Q: What is the target?

A: A DHHA1 domain-containing protein from Ruminococcus, possibly just one domain of it. The binder is a 121-residue nanobody. Nothing here comes from an assay: structures and effects on binding are all model predictions.

Q: These are the sequences, numbered straight along each chain rather than by an antibody scheme.

Target: MKKRALISLSKAFANSIETYHQKSSLINSAHLYKECAVAYTEESFSEIRIAASQAADELLGITGVKASFVIYETNGVINISARSMGACNVQIVMESLGGGGHLTMAATQLNCSMNEARKRLADAIDEYWENNSQE

Starting nanobody: QVQLQESGGGLVQPGGSLRLSCAASGRISSFAATSWFRQAPGKEREFVAVAFTLSGRIFYADSVQGRFTVSRDDAKNTVYLQMNSLKPEDTAVYYCAIVNEPDPTKFDEYWGQGTQVTVSS

Modelled complex:
């Protein structure tokens, strides 16, 4: 029975079962770090970029989240997908890691291990708040 | 080469409604996100709403939540911002923006020229 979809013409991209499971796993495993939702996966499959992007979008819906970051690997390269609604400029965060983007959507690629990528992301978030906090 | 054309702005009394349109020359379904921003004279541009294509999720600034609604018509390559219960503080130039499908090393964003919304008390 359909309950919603009267407010917007936008529809979610239809997912394969594998993409749905990977997106759900990322959302379930996310943690909060200084008002950012962060998730990562070491799973590899052809649609991981789609799952990671969708998970990053969904994580913005969590109360208290100003930005979301999802870290995933393709072809031996680490990727980070970032999203926000304006309270955190994810473009600045991703540019400090060699990437780029827009205020609400940004990304980067890193040639390092997943553990190193997680550490570098945390450091980038720390630096962002230090430079953009008045408190 | 994406061109964006906003329309639908104007003068409206408090409590009134307007619908803004943003028509794109390219296929809107191929963009990663579409968003609305606004800028009042002498102020910084501020976020109003964003719609993410892959998830279909839409998010709004707290100041407009419950009053503004984003929608789109892929057949017309047009994004809409329905603005209800307008207040004088909504007075601004409204811009639509579109971001192409993200490439982690390359992003393109496109902006419209803006459309004036004036809510006079």
């Amino acid at each position: 029975m359909k309950k919603r979809a009267l407010i917007s013409l936008s529809k979610a991209f239809a997912n394969s079962i594998e993409t749905y499971h990977q997106k759900s796993s990322l959302i379930n495993s996310a943690h909060l770090y200084k008002e950012c939702a962060v998730a990562y996966t070491e799973e590899s499959f052809s649609e991981i970029r789609i799952a990671a992007s969708q998970a990053a979008d969904e994580l913005l819906g969590i109360t208290g989240v100003k930005a979301s970051f999802v870290i995933y690997e393709t072809n031996g390269v680490i990727n980070i997908s970032a999203r926000s609604m304006g309270a955190c400029n994810v473009q600045i965060v991703m540019e400090s890691l060699g990437g780029g983007g827009h205020l609400t959507m940004a990304a980067t690629q890193l040639n390092c291990s997943m553990n190193e990528a997680r550490k570098r992301l945390a450091d980038a978030i720390d630096e962002y708040w230090e430079n953009n906090s008045q408190e | 080469q994406v061109q964006l054309q906003e329309s639908g702005g104007g003068l409206v009394q408090p409590g009134g409604s307007l619908r803004l349109s943003c028509a794109a020359s390219g296929r809107i379904s191929s963009f990663a996100a579409t968003s609305w921003f606004r800028q009042a004279p002498g102020k910084e541009r501020e976020f109003v709403a964003v719609a993410f294509t892959l998830s279909g999720r839409i998010f709004y600034a707290d100041s407009v939540q419950g009053r503004f609604t984003v929608s789109r018509d892929d057949a017309k390559n047009t994004v809409y911002l329905q603005m209800n219960s307008l207040k004088p503080e909504d007075t601004a130039v409204y811009y639509c923006a579109i971001v192409n499908e993200p490439d982690p090393t390359k992003f393109d964003e496109y902006w419209g020229q803006g459309t004036q919304v004036t809510v006079s008390s």

Where is the site?

A: It spans a target helical stretch from Arg49 to Gly61, the neighbouring Arg83 and Met85, and a loop and strand from Gly100 to Gln109. Each candidate is built on the incumbent, the best design so far, and compared with it.

Q: Is T53V likely to be harmful to binding?

A: No, likely beneficial, and it becomes the incumbent. In CDR2, Thr53 only grazes target Phe13, and valine has no lasting contact. Elsewhere, binder Phe31 settles against target Arg49, Ile50 and Ser53, while binder Ala32 and Phe52 lose their packing on target Met105. The benefit seems indirect, perhaps through how the loops sit.

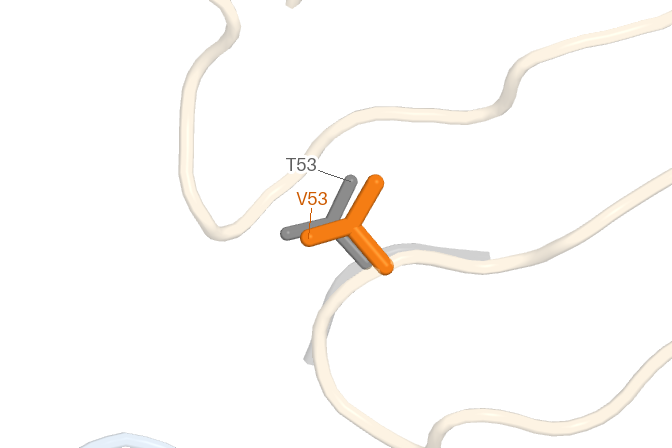
T53V, with the old side chain gray and the new one orange; target residues are blue in these close-ups, but none is near enough to appear here. The close-ups each come from a single predicted structure, whose polar contacts are dashed; a bond that most other predictions lack is treated as absent in the text.

Q: Thinking about F59H for the binder. Worth it?

A: Probably not; binding is predicted to fall sharply. Phe59 in CDR2 covers target Leu60, Gly61 and Met85. Histidine misses Gly61, and its smaller, polar ring probably suits this nonpolar patch poorly. Binder Glu101 also switches its salt bridge from target Arg49 to Arg83.

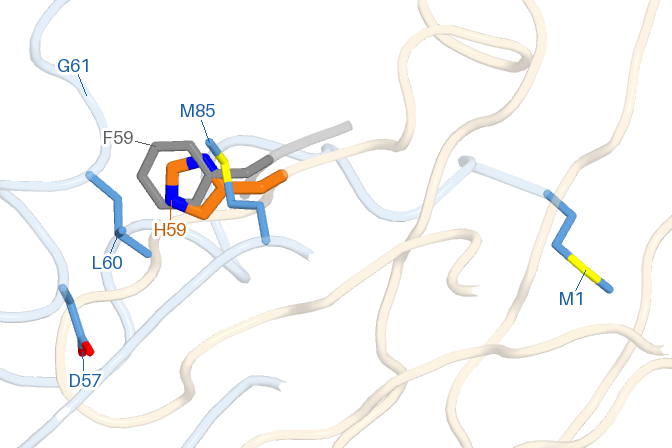
F59H beside target Leu60, Gly61 and Met85.

Q: Would the D103G variant hurt the binder's grip on the target?

A: No, predicted binding holds steady, so the incumbent stays. Aspartate and glycine alike only brush target Arg49 from this CDR3 position, suggesting that the charge contributes little.

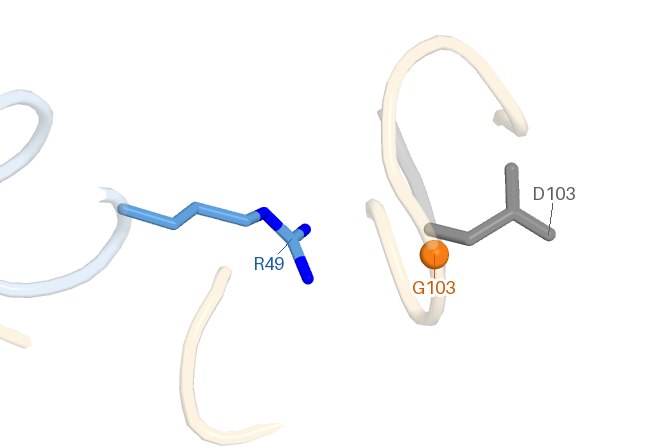
D103G near target Arg49.

Q: Is L54D likely to be harmful?

A: Yes, likely harmful. Leu54 in CDR2 rests on target Ile50 and Gln54. Aspartate keeps the backbone hydrogen bond to Gln54 and adds a hydrogen bond to target Ser53, but leaves Ile50. The binder shifts and its Phe31 loses its packing. The new polar contact apparently cannot repay the lost hydrophobic ones.

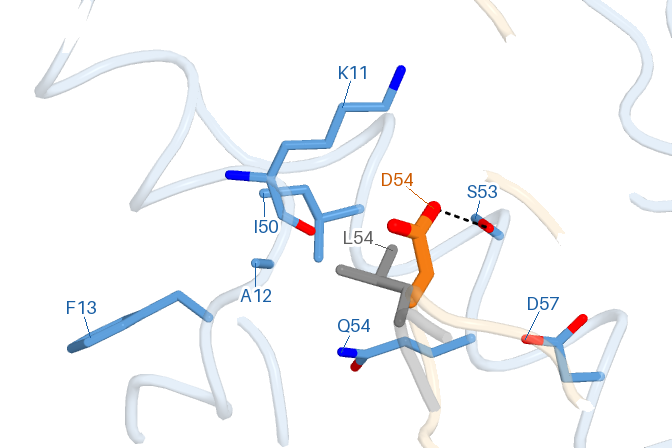
L54D with target Ile50, Ser53 and Gln54.

Q: What about F59Q? Worth it?

A: Probably not; a large loss of binding is predicted. Like histidine, glutamine reaches target Leu60 and Met85 but not Gly61. Glycine has no side chain, so a broad, flat ring may be what best covers the backbone there.

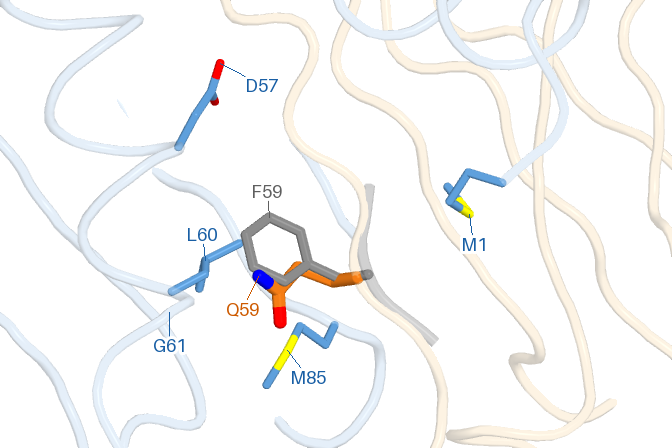
F59Q beside target Leu60, Gly61 and Met85.

Q: Would F52D hurt the grip?

A: Yes, predicted binding weakens greatly. Phe52 in CDR2 lies against target Asp57, Leu60 and Arg83. With aspartate, the complex cannot be placed with confidence, so no new contacts can be read. Removing the ring and putting a negative charge near Asp57 are both plausible causes.

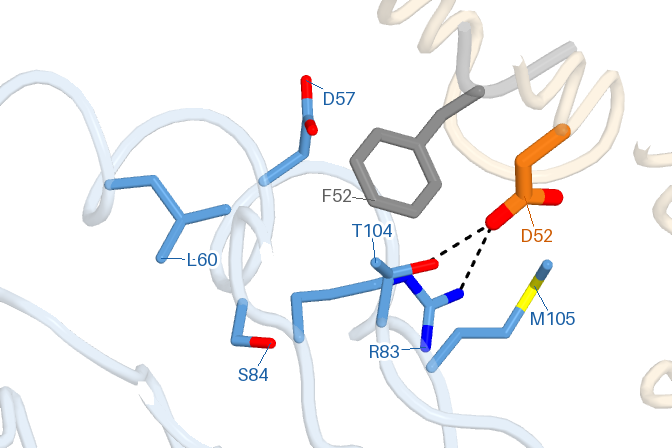
F52D among target Asp57, Leu60 and Arg83.

Q: Is R57G likely to be harmful?

A: Yes, likely harmful. Arg57 in CDR2 packs against target Glu58 and forms a salt bridge with it. Glycine does neither, and binder Phe59 slips off target Gly61. The arginine may both pair a charge and steady its neighbour.

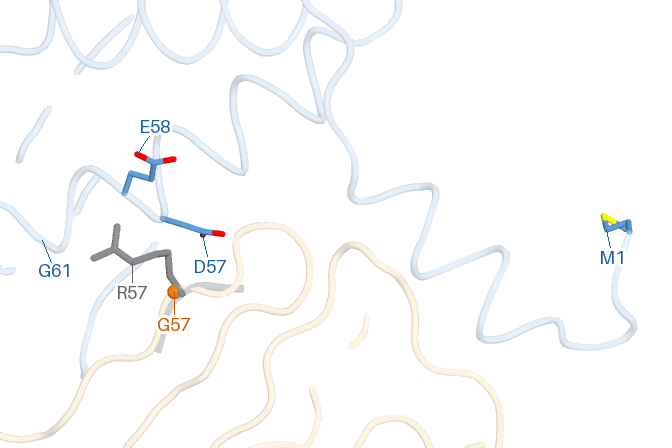
R57G near target Asp57, Glu58 and Gly61.

Q: Thinking about E109S. Worth it?

A: Probably not; binding is predicted to fall. Glu109 in CDR3 hydrogen-bonds to target His102, whereas the shorter serine only touches it. The binder also moves, with Phe31 losing its contacts as Ala32 and Phe52 return to target Met105. The cost could lie in that shift as much as in the lost bond.

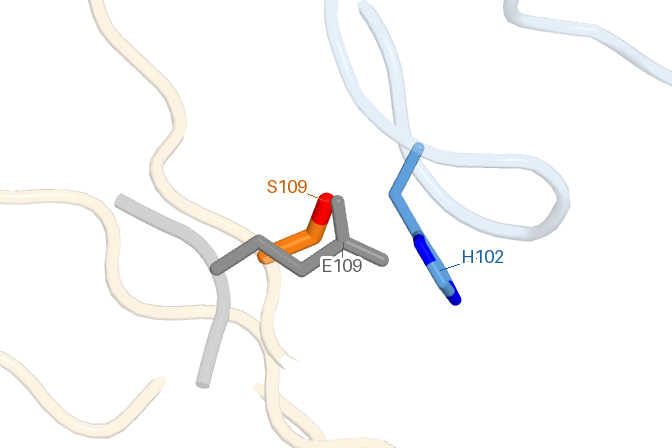
E109S beside target His102.

Q: Would F31A/V53T/L54I/R57K hurt the grip?

A: Yes, it is expected to weaken binding severely. Alanine in CDR1 gives up Phe31's contacts with target Arg49, Ile50 and Ser53, and lysine touches target Glu58 without the salt bridge. The binder shifts, its Ile54 gaining packing and a backbone hydrogen bond with target Phe13, which the restored threonine skims. No single mutation can be assigned the loss.

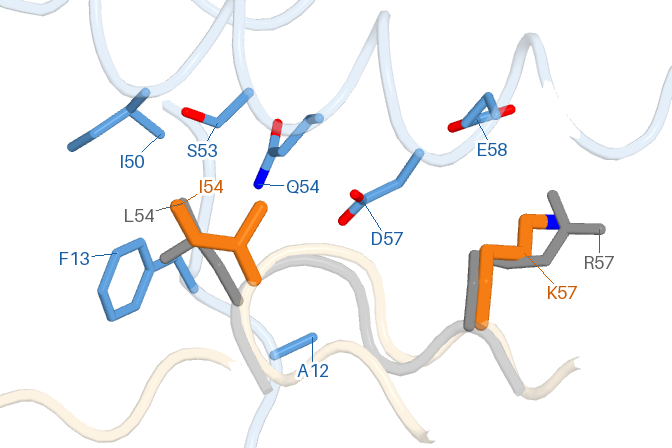
L54I and R57K with target Phe13, Ile50, Gln54 and Glu58.

Q: Is S30N/V53L/F59I/D103F likely to be harmful?

A: Yes, likely very harmful. Binder Leu53 gains a contact with target Phe13, while positions 30 and 103 still contribute almost none. Ile59 misses target Gly61, and framework Phe47 loses target Gly86. Given the single mutations at 59, that change is a reasonable suspect, though it is not isolated.

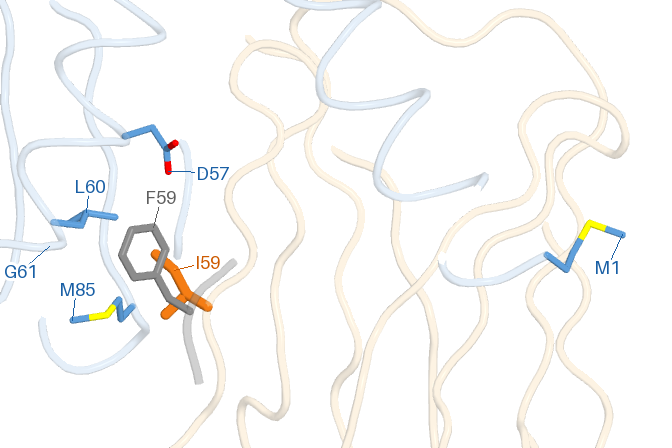
F59I beside target Leu60, Gly61 and Met85.

Q: And F31Y/G56L/F59M/F107Y? Worth it?

A: Probably not; predicted binding drops steeply. Both tyrosines keep the phenylalanines' contacts, and Tyr107 in CDR3 adds a hydrogen bond to the backbone of target Ala106. Binder Leu56 finds no partner. Met59 misses target Gly61, and binder Phe47 again loses target Gly86. This hints that hydrophobicity alone is not enough at 59, although the other mutations may share the cost.

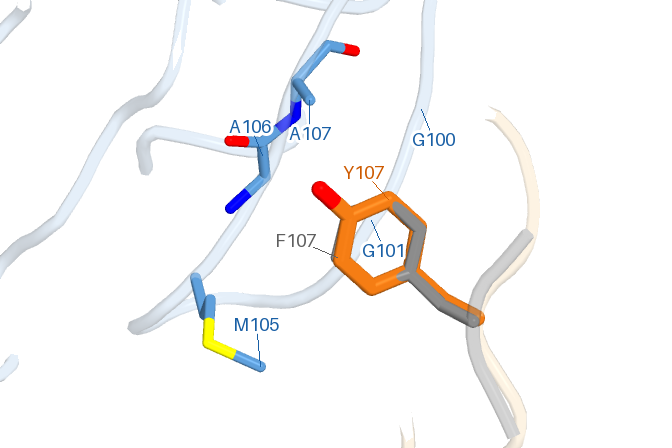
F107Y against target Gly100, Gly101, Met105, Ala106 and Ala107.

Q: Would S30F hurt the grip?

A: No, binding should hold steady in the model, and the incumbent is kept. Ser30 in CDR1 has no stable contact, and phenylalanine only skims target Ser10 and Ala12, probably burying too little surface to matter.

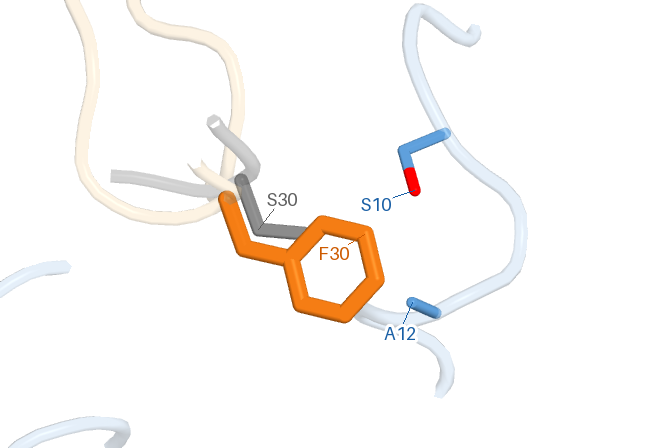
S30F near target Ser10 and Ala12.

Q: Is A32L/A33S/V53S/V99I likely to be harmful?

A: Yes, likely harmful. In CDR1, Ser33 largely loses alanine's packing on target Met105, and Leu32 just reaches target Leu9. Binder Ser53 grazes target Ala12 and Phe13, while Ile99 in CDR3 keeps valine's contacts with target His102 and Met105. The binder shifts and Phe31 disengages, but which mutation drives this is unclear.

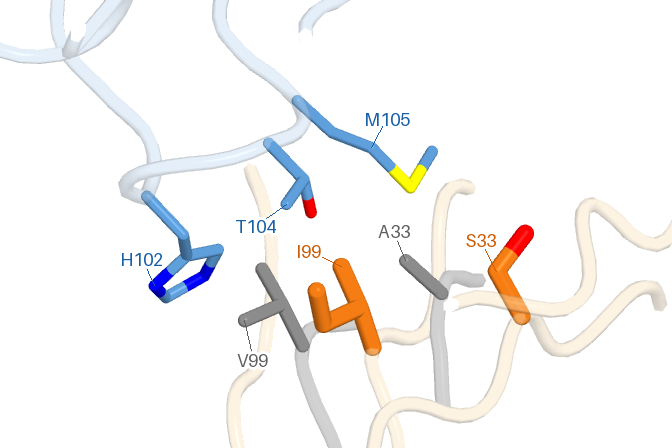
V99I and A33S around target His102, Thr104 and Met105.

Q: Thinking about L54I/V99I/D103G/D108E. Worth it?

A: Probably, yes. A gain in binding is predicted, and this becomes the incumbent. Binder Ile54 keeps leucine's packing on target Ile50 and Gln54 and its backbone hydrogen bond, and adds packing on target Ser53. Binder Ile99 keeps the same partners, Gly103 still brushes target Arg49, and position 108 stays out of contact. A snugger hydrophobic fit is plausible, but the credit belongs to the set: L54I and V99I each also appear in a weaker candidate.

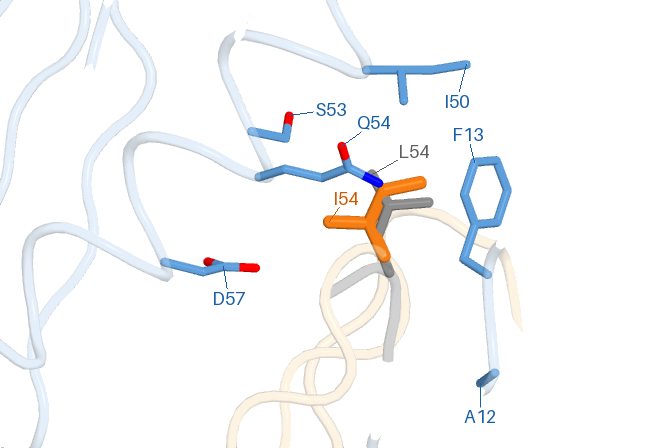
L54I with target Ile50, Ser53 and Gln54.

Q: Would F31Y/A33F/R57N/E101F hurt the grip?

A: Yes, predicted binding is far weaker, and no reliable placement emerges. The mutations remove the charges behind two salt bridges, binder Arg57 to target Glu58 and binder Glu101 to target Arg49. They also put a bulky ring where Ala33 meets target Met105, and add a hydroxyl to binder Phe31. Their separate effects cannot be told apart.

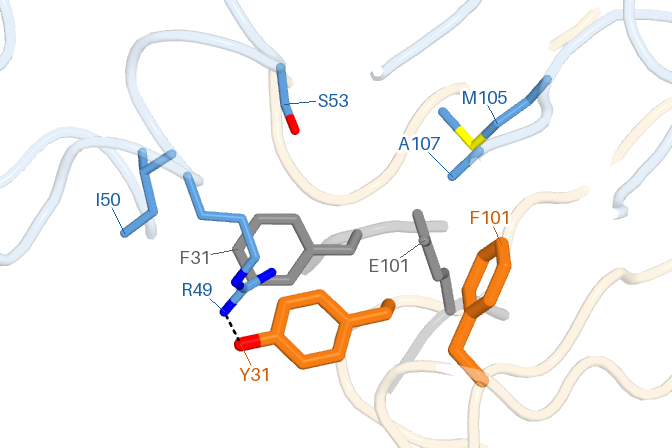
F31Y and E101F near target Arg49, Ile50 and Ser53.

Q: Is F31W/A32L/I58D/T105S likely to be harmful?

A: Yes, likely very harmful. Binder Trp31 loses phenylalanine's contacts, perhaps through its bulk. Thr105 in CDR3 touches target Ala107, Thr108 and Gln109, but serine keeps only Ala107. Binder Ile54 also loses target Ile50 and its backbone hydrogen bond. Binder Asp58 has no partner, and Leu32's new packing on target Met105 apparently does not compensate.

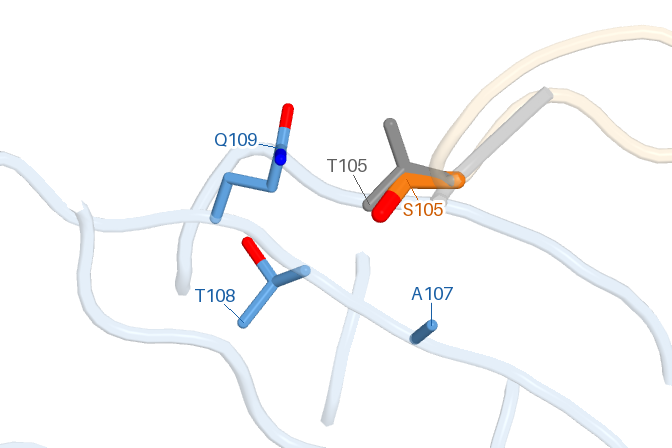
T105S beside target Ala107, Thr108 and Gln109.

Q: What about A33G/S35T/F52H/I99S? Worth it?

A: Probably not; binding is predicted to fall a long way. Binder Gly33 and Ser99 loosen the packing on target Met105, Ser99 also eases off target His102, and Thr35 makes no steady contact. Binder His52 leaves target Asp57, reaches Thr104 and Met105, and hydrogen-bonds to the Ser84 backbone. The binder shifts and Phe31 comes away. New polar contacts again seem a poor trade for nonpolar packing.

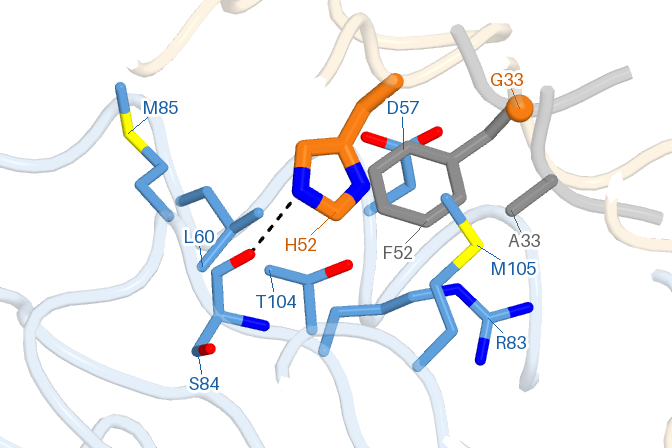
F52H and A33G among target Asp57, Leu60, Arg83, Ser84 and Met105.

Q: Would F31Q/P104D/F107T/E109T hurt the grip?

A: Yes, a large weakening is predicted. Binder Phe107 spreads over target Gly100, Gly101, Met105, Ala106 and Ala107, whereas threonine keeps only Gly101. Binder Gln31 loses the ring's contacts. Binder Asp104 gains a salt bridge to target Arg49, but the backbone hydrogen bonds from binder Glu101 and Pro102 to that arginine vanish. Binder Thr109 packs against target His102. Losing two aromatic rings probably outweighs these gains.

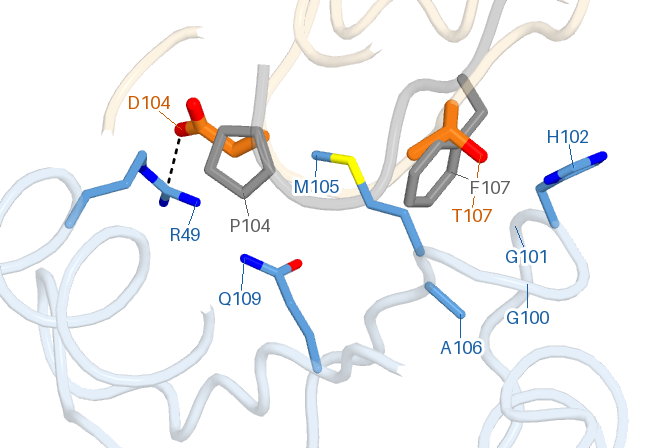
F107T and P104D with target Arg49, Gly100, Gly101, Met105 and Ala106.

Q: Which design is best overall?

A: The one carrying T53V/L54I/V99I/D103G/D108E. Its predicted binding is far better than the starting design's, and its interface is modelled with confidence.

Final sequence: QVQLQESGGGLVQPGGSLRLSCAASGRISSFAATSWFRQAPGKEREFVAVAFVISGRIFYADSVQGRFTVSRDDAKNTVYLQMNSLKPEDTAVYYCAIINEPGPTKFEEYWGQGTQVTVSS

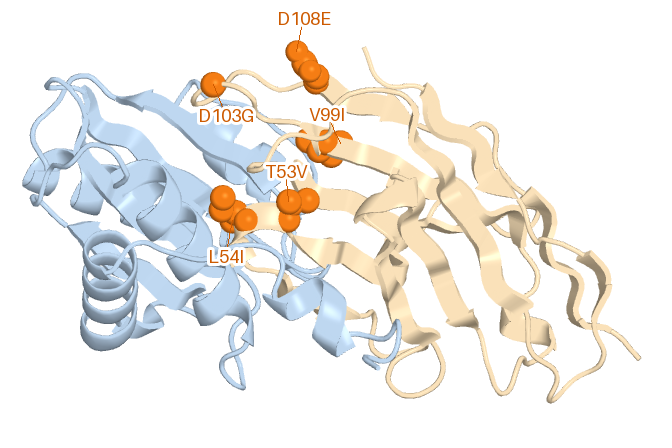
The final complex, with the target pale blue, the binder pale orange and side chains that differ from the start as orange spheres.

Q: So what does this target want from a binder?

A: The predictions favor aromatic cover for its nonpolar surfaces. The clearest cases are binder Phe59 over target Leu60, Gly61 and Met85, and binder Phe52 against target Asp57, Leu60 and Arg83. Binder Phe31 on target Arg49, Ile50 and Ser53, and Phe107 on the glycine-containing loop, also look valuable, though neither is mutated alone.

Around these rings, the predictions favor valine at binder position 53, a branched hydrophobic residue at 54, and Ala33 and Ile99 against target Met105. They favor arginine at 57 to pair with target Glu58, and glutamate over serine at 109. The best design also keeps binder Glu101 paired with target Arg49, and Thr105 along the target strand. Positions 30 and 103 tolerate the single mutations tried, without a gain.

The changes to avoid, on these predictions, are replacing Phe52 or Phe59, trading hydrophobic packing for an extra polar contact, and shifting the binder so that Phe31 leaves the helix.